Side-chain changes in a minibinder against a putative endonuclease

The target is a putative endonuclease from Hymenobacteraceae.

Target sequence: MQTQDAHYYVYIFGDKPREDVEIGIAGNLQQHVLQHKSPQTSQVAPLQKAKLVYYEHYAASEEAQTREQQIKGGGMDSAYNLIESMNPNWLDLSDTLED

Starting binder sequence: HRRRYRINFDAAELRRDLLAVLAAEGVDDRDEIADAVVAALEEVRDNPDPGGEVLSASSLVAVFLQLHNHYRRRGRASPANMRRFMRRLLFRRQ

Predicted starting complex, target first:
Amino acid sequence: MQTQDAHYYVYIFGDKPREDVEIGIAGNLQQHVLQHKSPQTSQVAPLQKAKLVYYEHYAASEEAQTREQQIKGGGMDSAYNLIESMNPNWLDLSDTLED
Amino acid sequence: HRRRYRINFDAAELRRDLLAVLAAEGVDDRDEIADAVVAALEEVRDNPDPGGEVLSASSLVAVFLQLHNHYRRRGRASPANMRRFMRRLLFRRQ
């Protein structure tokens, strides 16, 4: 029986350009985006960082973990520059993840 | 959301830029994909939101490439699908 290839995504959530962001890893990016936008996953109010502004795909979890640490370790300005290299206008990419 | 978009681009230049990135990736149906994406972006250009954020064509080529690479790995990067995804990015947010 052949299984699907592993999919790991390093993601960045934000809102307005160059405001605070959240960086993390998800195996199912579409499902994670839905959970992230829903208040039912937490007692707290939904995060202001509701837009998916950047993501990278990896086949191995170790690669994604290394990349996440690189992005987090580079500071906020480095993360902003990374986002803007592929998504200069901070568009919400979440709607483009649907089948 | 109140975010809406305006863009200005030359269609032939945009098509050339899309073809260049698709050709570098070895995409066989690149002409059809480029035509479909240009058509989607022309809909935005021809229906501008007067108060909307201005987008550059080069930034849309970058986002297109990210989306195309994502869906190509899933076998879903047909011309029709790429047009649909680009329209979702640009029109669906009211």
């Amino acid at each position: 029986m052949q299984t699907q290839d592993a999919h790991y995504y390093v993601y960045i959530f934000g809102d307005k350009p160059r405001e605070d962001v959240e960086i993390g890893i998800a195996g199912n990016l579409q499902q994670h985006v839905l959970q992230h936008k829903s208040p039912q996953t937490s007692q707290v109010a939904p995060l202001q960082k509701a837009k998916l502004v950047y993501y990278e795909h990896y086949a191995a979890s170790e690669e994604a973990q290394t990349r996440e640490q690189q992005i987090k370790g580079g500071g906020m300005d480095s993360a902003y520059n990374l986002i803007e290299s592929m998504n200069p206008n901070w568009l919400d990419l979440s709607d483009t993840l649907e089948d | 959301h109140r975010r809406r978009y305006r863009i200005n681009f030359d269609a032939a230049e945009l098509r050339r830029d899309l073809l260049a990135v698709l050709a570098a990736e070895g995409v066989d149906d690149r002409d059809e994909i480029a035509d479909a994406v240009v058509a989607a972006l022309e809909e935005v250009r021809d229906n501008p939101d007067p108060g909307g954020e201005v987008l550059s064509a080069s930034s849309l080529v970058a986002v297109f490439l990210q989306l195309h690479n994502h869906y190509r790995r899933r076998g879903r990067a047909s011309p029709a699908n790429m047009r649909r995804f680009m329209r979702r990015l640009l029109f669906r947010r009211q």

All structures and binding effects described here are computed predictions, and none has been measured.

The first step makes the change Ser59→Gln in helix 3 of the binder. A note on this change: predicted binding goes down. Neither the starting design nor the variant can be placed on the target with confidence, so there are no contacts to explain the difference. The starting sequence remains the working design, the one on which the next change is made.

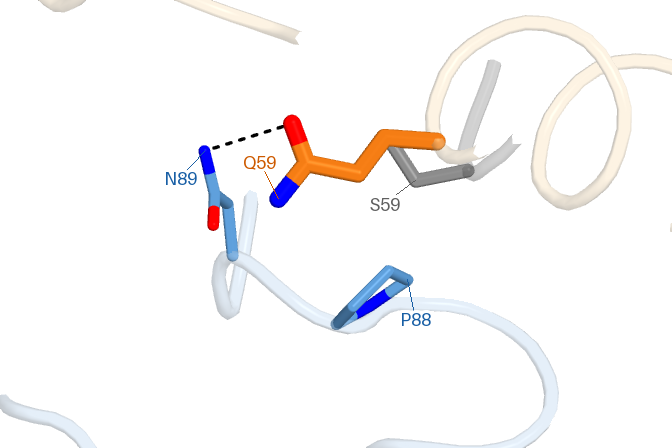
Binder change Ser59→Gln, with the old side chain in gray, the new one in orange and target residues Pro88 and Asn89 in blue. Throughout, dashed lines are the polar contacts of just the one model drawn; the text follows the consensus of the predictions, so the two can differ.

Next comes Gln66→Asp, further along helix 3. So, the variant versus the working design: the variant is predicted to bind more weakly. A neutral amide gives way to a shorter, negatively charged side chain, but with no reliable placement for either design, the loss cannot be traced to any target residue. Gln66 stays.

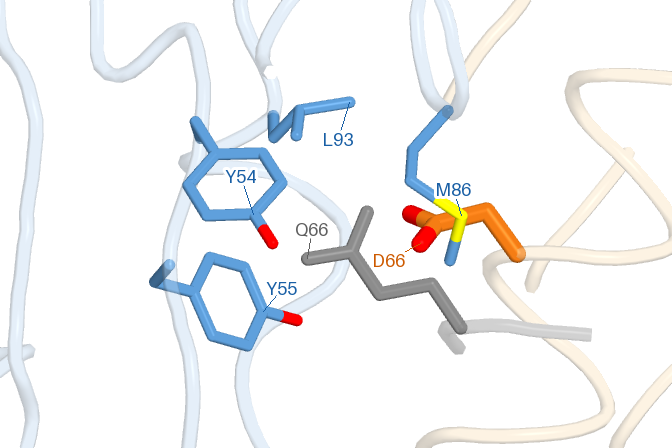
Binder change Gln66→Asp, shown with target residues Tyr54, Tyr55, Met86 and Leu93.

Val44→Ala, in helix 2, appears inconsequential for predicted binding. The change trims a small hydrophobic side chain, and the way the binder meets the target is as uncertain afterward as before. The working design keeps Val44.

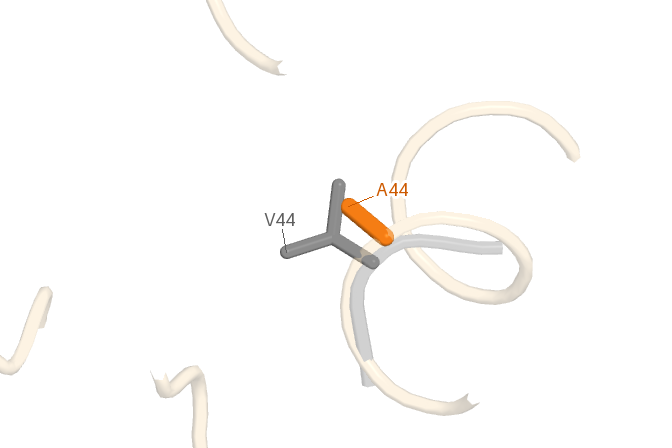
Binder change Val44→Ala, with no target residue close enough to be drawn.

The next step pairs Asn69→Arg in helix 3 with Phe85→Lys in helix 4. This variant is expected to leave the binder far better able to bind the target. The model now settles on a definite arrangement, in which binder Lys85 rests against target Thr96 and hydrogen-bonds to the backbone of target Glu98, while binder Arg69 only grazes target Met86. Added positive charge plausibly suits the target's acidic C-terminal end, although this step cannot divide the credit between the changes. Both enter the working design.

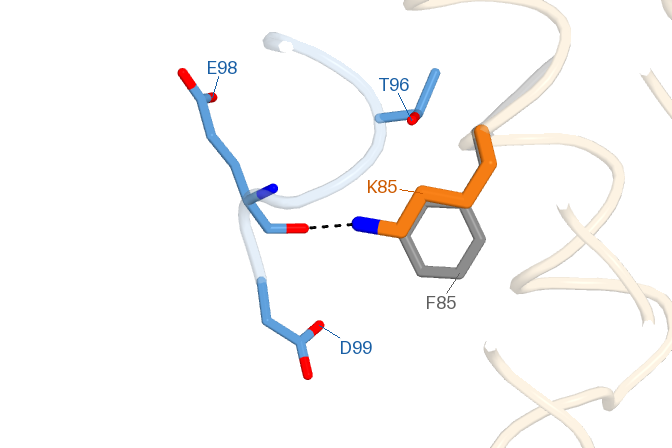
Binder change Phe85→Lys, shown with target residues Thr96, Glu98 and Asp99.

Gln66→Glu in helix 3 is then combined with Leu89→Phe in helix 4. A note on this pair: predicted binding goes down sharply. In the working design, binder Gln66 lies against target Met86, and binder Leu89 nestles among target Leu91, Leu93 and Thr96. The variant no longer docks convincingly. A charge beside methionine may be unwelcome, or the aromatic ring may be too bulky for the space leucine fills. Neither change is kept.

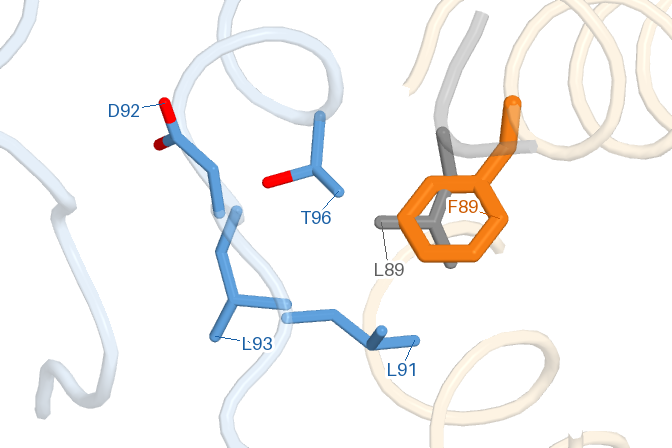
Binder change Leu89→Phe, shown with target residues Leu91, Asp92, Leu93 and Thr96.

Leu67→Met follows, in helix 3. Set against the working design, this variant is predicted to bind more weakly. Both side chains touch target Thr96, but their neighbors respond. Binder Val63 gains a contact with target Asn87 and loses its backbone hydrogen bond with target Met86, while binder Leu65 and His70 lose touch with target Met86 and Tyr9, respectively. The branched leucine may seat the helix better than the longer, more flexible methionine does, and it is retained.

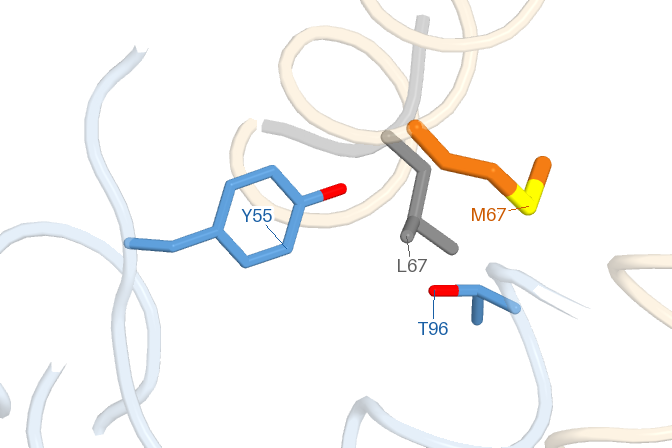
Binder change Leu67→Met, shown with target residues Tyr55 and Thr96.

Arg76→Val in a binder loop, together with Lys85→Glu in helix 4, appears highly detrimental to predicted binding. Beforehand, Arg76 forms a salt bridge with target Asp99, and Lys85 engages target Thr96 and Glu98. Afterward, no dependable complex emerges. The pair removes two positive charges and adds a negative one facing an acidic stretch of the target, so poorer charge matching is a likely cause, though each change's share is unknown. Both are set aside.

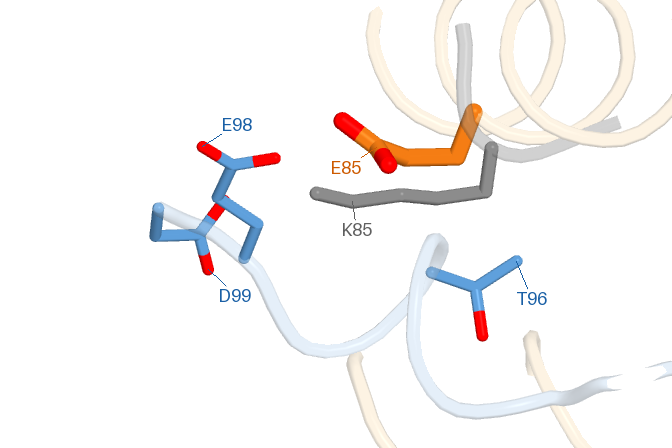
Binder change Lys85→Glu, shown with target residues Thr96, Glu98 and Asp99.

The Ser59→Val variant, in helix 3, is expected to leave the binder much less able to bind the target. Serine sits against target Pro88 and hydrogen-bonds to target Asn89, whereas with valine the binder's position becomes uncertain. Valine has no hydroxyl and takes more room. Since the polar but longer glutamine also fares worse than serine in the starting design, this site probably needs small size as well as hydrogen bonding. Ser59 stays.

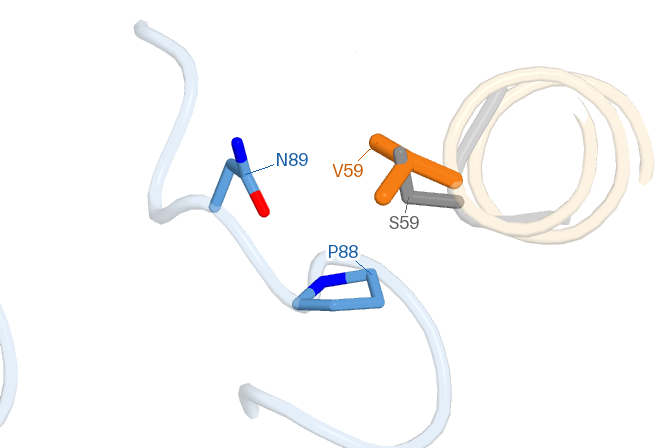
Binder change Ser59→Val, shown with target residues Pro88 and Asn89.

A note on Lys85→Tyr, made alone in helix 4: predicted binding falls steeply. Tyrosine only brushes target Thr96 and Glu98, giving up lysine's close fit with the former and its hydrogen bond to the backbone of the latter. A new hydrogen bond from binder Arg76 to the backbone of target Asp99 does not make up for this. The result suggests that a flexible, positively charged side chain reaches this acidic segment better than a rigid ring, and Lys85 is kept.

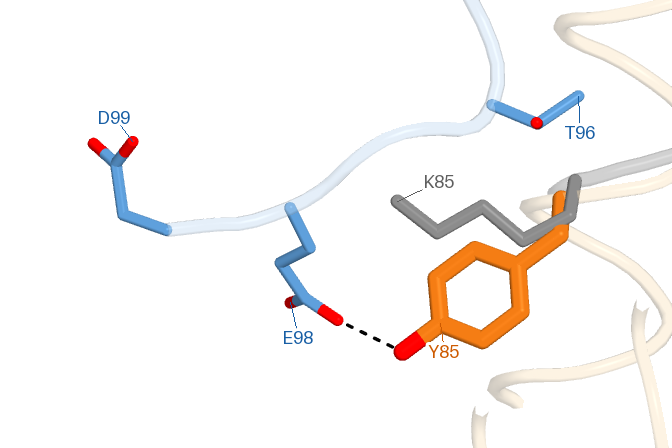
Binder change Lys85→Tyr, shown with target residues Thr96, Glu98 and Asp99.

The next step is Arg76→Tyr, in the loop after helix 3. So, this variant versus the working design: the variant is modelled as the weaker binder. Arginine touches target Asp99 and pairs with its charge, while tyrosine finds no lasting partner. Elsewhere, binder Gln66 meets target Tyr54, and binder Arg84 and Lys85 gain hydrogen bonds to the backbone of target Asp99 and Thr96, respectively. Losing the positive charge seems to outweigh these gains, and Arg76 remains.

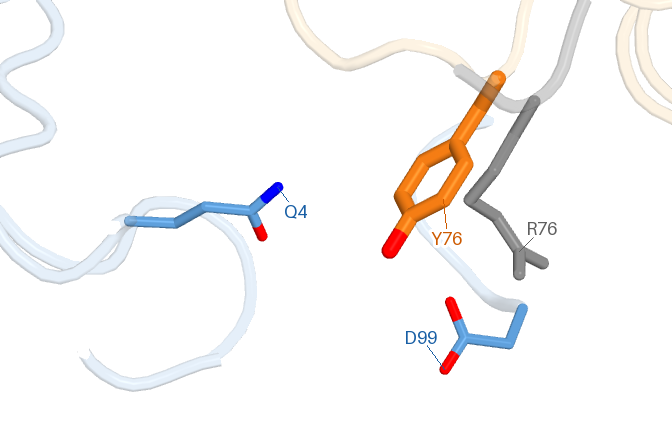
Binder change Arg76→Tyr, shown with target residues Gln4 and Asp99.

Leu41→Ala in helix 2, combined with Val63→Ile in helix 3, appears strongly detrimental to computed binding. In the working design, Leu41 has no consistent contact with the target, and Val63 shares a backbone-to-backbone hydrogen bond with target Met86. The variant cannot be positioned reliably. Shrinking Leu41 might loosen the binder's own fold, or isoleucine might crowd the interface, but the two effects are not separated here. The working design is unchanged.

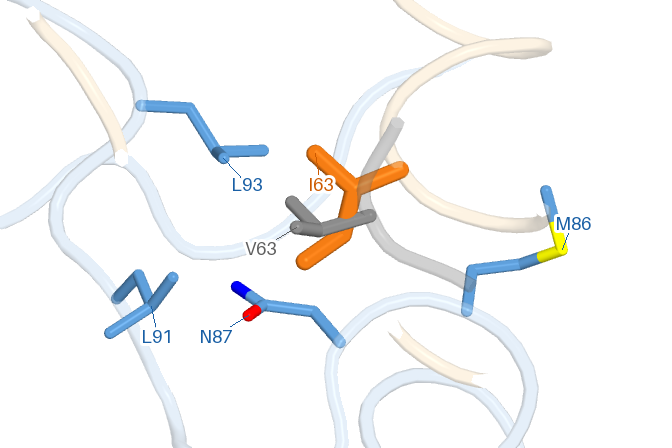
Binder change Val63→Ile, shown with target residues Met86, Asn87, Leu91 and Leu93.

Val63→Ala, on its own, is predicted to leave the binder far less able to bind the target. Again the complex loses its defined arrangement. Alanine could in principle make the same backbone hydrogen bond with target Met86, so that contact does not explain the result. Valine's side chain may supply bulk that holds this part of helix 3 in place. Val63 is retained.

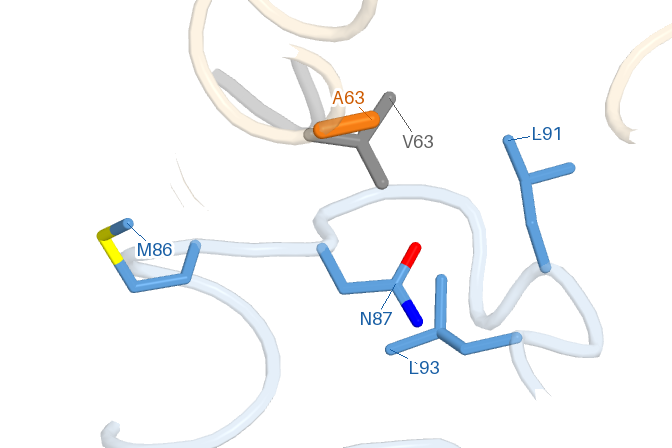
Binder change Val63→Ala, shown with target residues Met86, Asn87, Leu91 and Leu93.

A note on Tyr71→Glu, in helix 3: predicted binding goes up by a wide margin. The residue's own contacts do not account for this, since tyrosine's hydrogen bond to the backbone of target Thr96 disappears and glutamate lies near the like charge of target Asp99. The benefit may be indirect, arising in helix 4. There, binder Lys85 gains a hydrogen bond to the backbone of target Thr96, and binder Arg88 trades its salt bridge with target Glu98 for close contact and a hydrogen bond to that residue's backbone. Glu71 joins the working design.

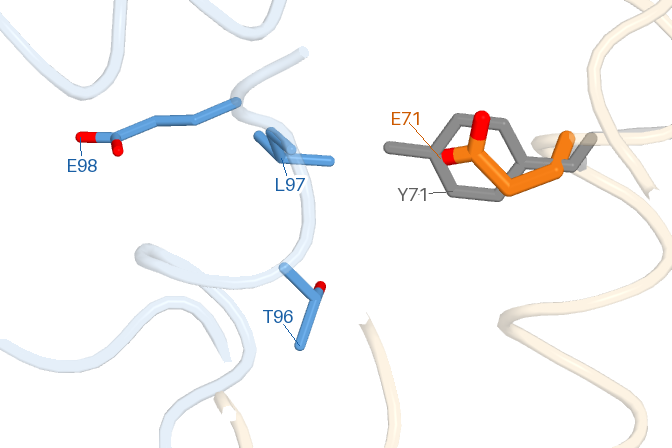
Binder change Tyr71→Glu, shown with target residues Thr96, Leu97 and Glu98.

His70→Asn alters the adjacent position. Compared with the working design, the variant is predicted to bind more tightly. Histidine leans on target Tyr9, Tyr55 and Leu97. Asparagine instead touches target Tyr55 and Glu56 and hydrogen-bonds to the backbone of target Tyr55 and His57. An amide can both donate and accept hydrogen bonds, which probably suits this target strand. Binder Gln66 also gains a contact with target Tyr54 and a hydrogen bond to the backbone of target Met86, and binder Leu67 reaches target Tyr55, although binder Arg73 loses a hydrogen bond to target His57. Asn70 is carried forward.

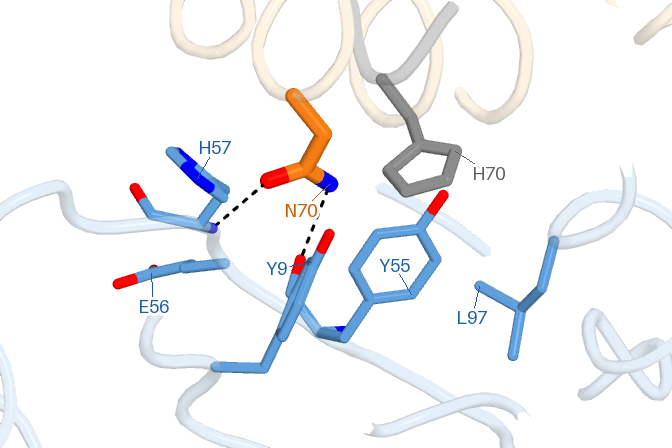
Binder change His70→Asn, shown with target residues Tyr9, Tyr55, Glu56, His57 and Leu97.

Ile7→Val, in a loop near the binder's N-terminus, appears to make little difference to predicted binding. Neither side chain keeps in contact with the target, which fits the neutral result, and a new contact between binder Arg88 and target Asp95 brings no clear benefit. Ile7 stays.

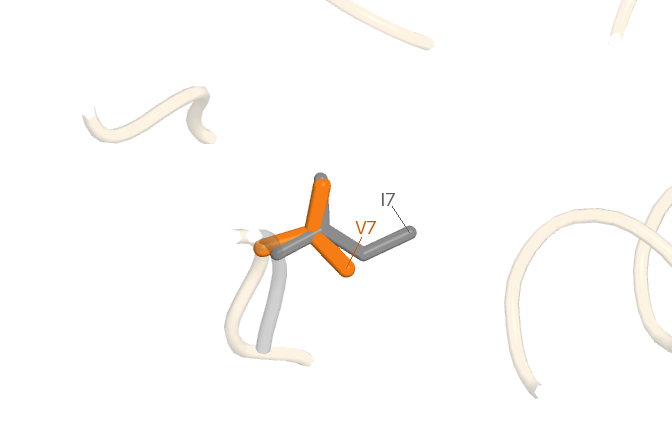
Binder change Ile7→Val, with no target residue near enough to be shown.

The Leu55→Thr variant, in the loop before helix 3, is expected to leave the binder much less able to bind the target. Leucine lies against target Asn89 and Leu91, whereas threonine offers only a hydrogen bond to Asn89. Binder Val63 and Lys85 pick up contacts, but binder Leu65 parts from target Met86, binder Gln66 loses its hydrogen bond to that residue's backbone, and binder Arg73 no longer rests on target His57. A small polar side chain seems a poor substitute for hydrophobic cover of target Leu91, and Leu55 is kept.

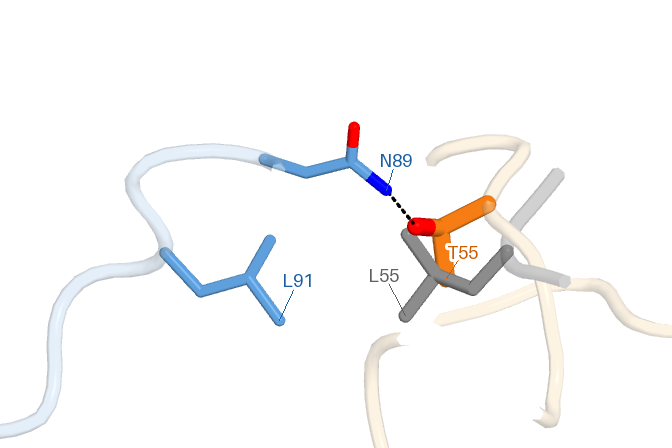
Binder change Leu55→Thr, shown with target residues Asn89 and Leu91.

The best design of the series carries Asn69→Arg, His70→Asn, Tyr71→Glu and Phe85→Lys. It is predicted to bind far better than the starting design, and its interface is modelled with confidence.

Final binder sequence: HRRRYRINFDAAELRRDLLAVLAAEGVDDRDEIADAVVAALEEVRDNPDPGGEVLSASSLVAVFLQLHRNERRRGRASPANMRRKMRRLLFRRQ

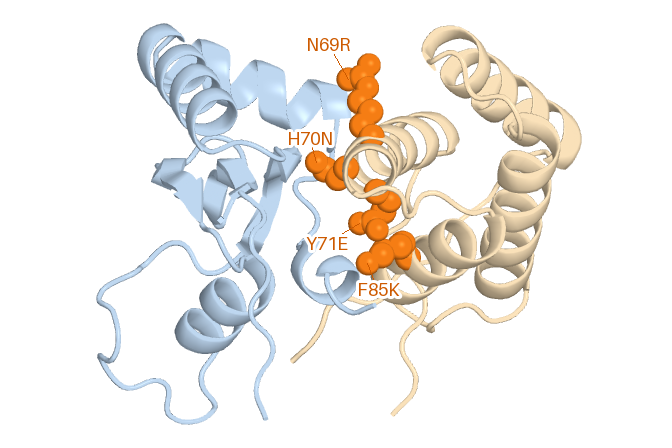
The whole final complex, with the target in pale blue, the binder in pale orange and the side chains that differ from the start as orange spheres.

Against this target, the predictions favor a binder that lays helix 3 across target Met86 to Asn89 and the strand from Tyr54 to His57. That helix does best with a small hydrogen-bonding serine at 59, valine at 63, neutral glutamine at 66, leucine at 67 and an asparagine at 70 that bonds to the strand's backbone. Glutamate is strongly preferred to tyrosine at 71, for reasons the contacts leave open. On either side of the helix, binder Leu55 and Leu89 provide hydrophobic cover for target Leu91.

The predictions also favor long, positively charged side chains facing target Asp95, Glu98 and Asp99. Single changes support binder Lys85 and Arg76 in this role, and binder Arg74, Arg88 and Arg92 form salt bridges there in the final model. The choices to avoid are tyrosine at binder position 76 or 85, larger side chains at 59, alanine at 63, aspartate at 66, methionine at 67 and threonine at 55. Alanine at 41, isoleucine at 63, glutamate at 66 or 85, valine at 76 and phenylalanine at 89 also call for caution, though the evidence against them comes only from paired changes.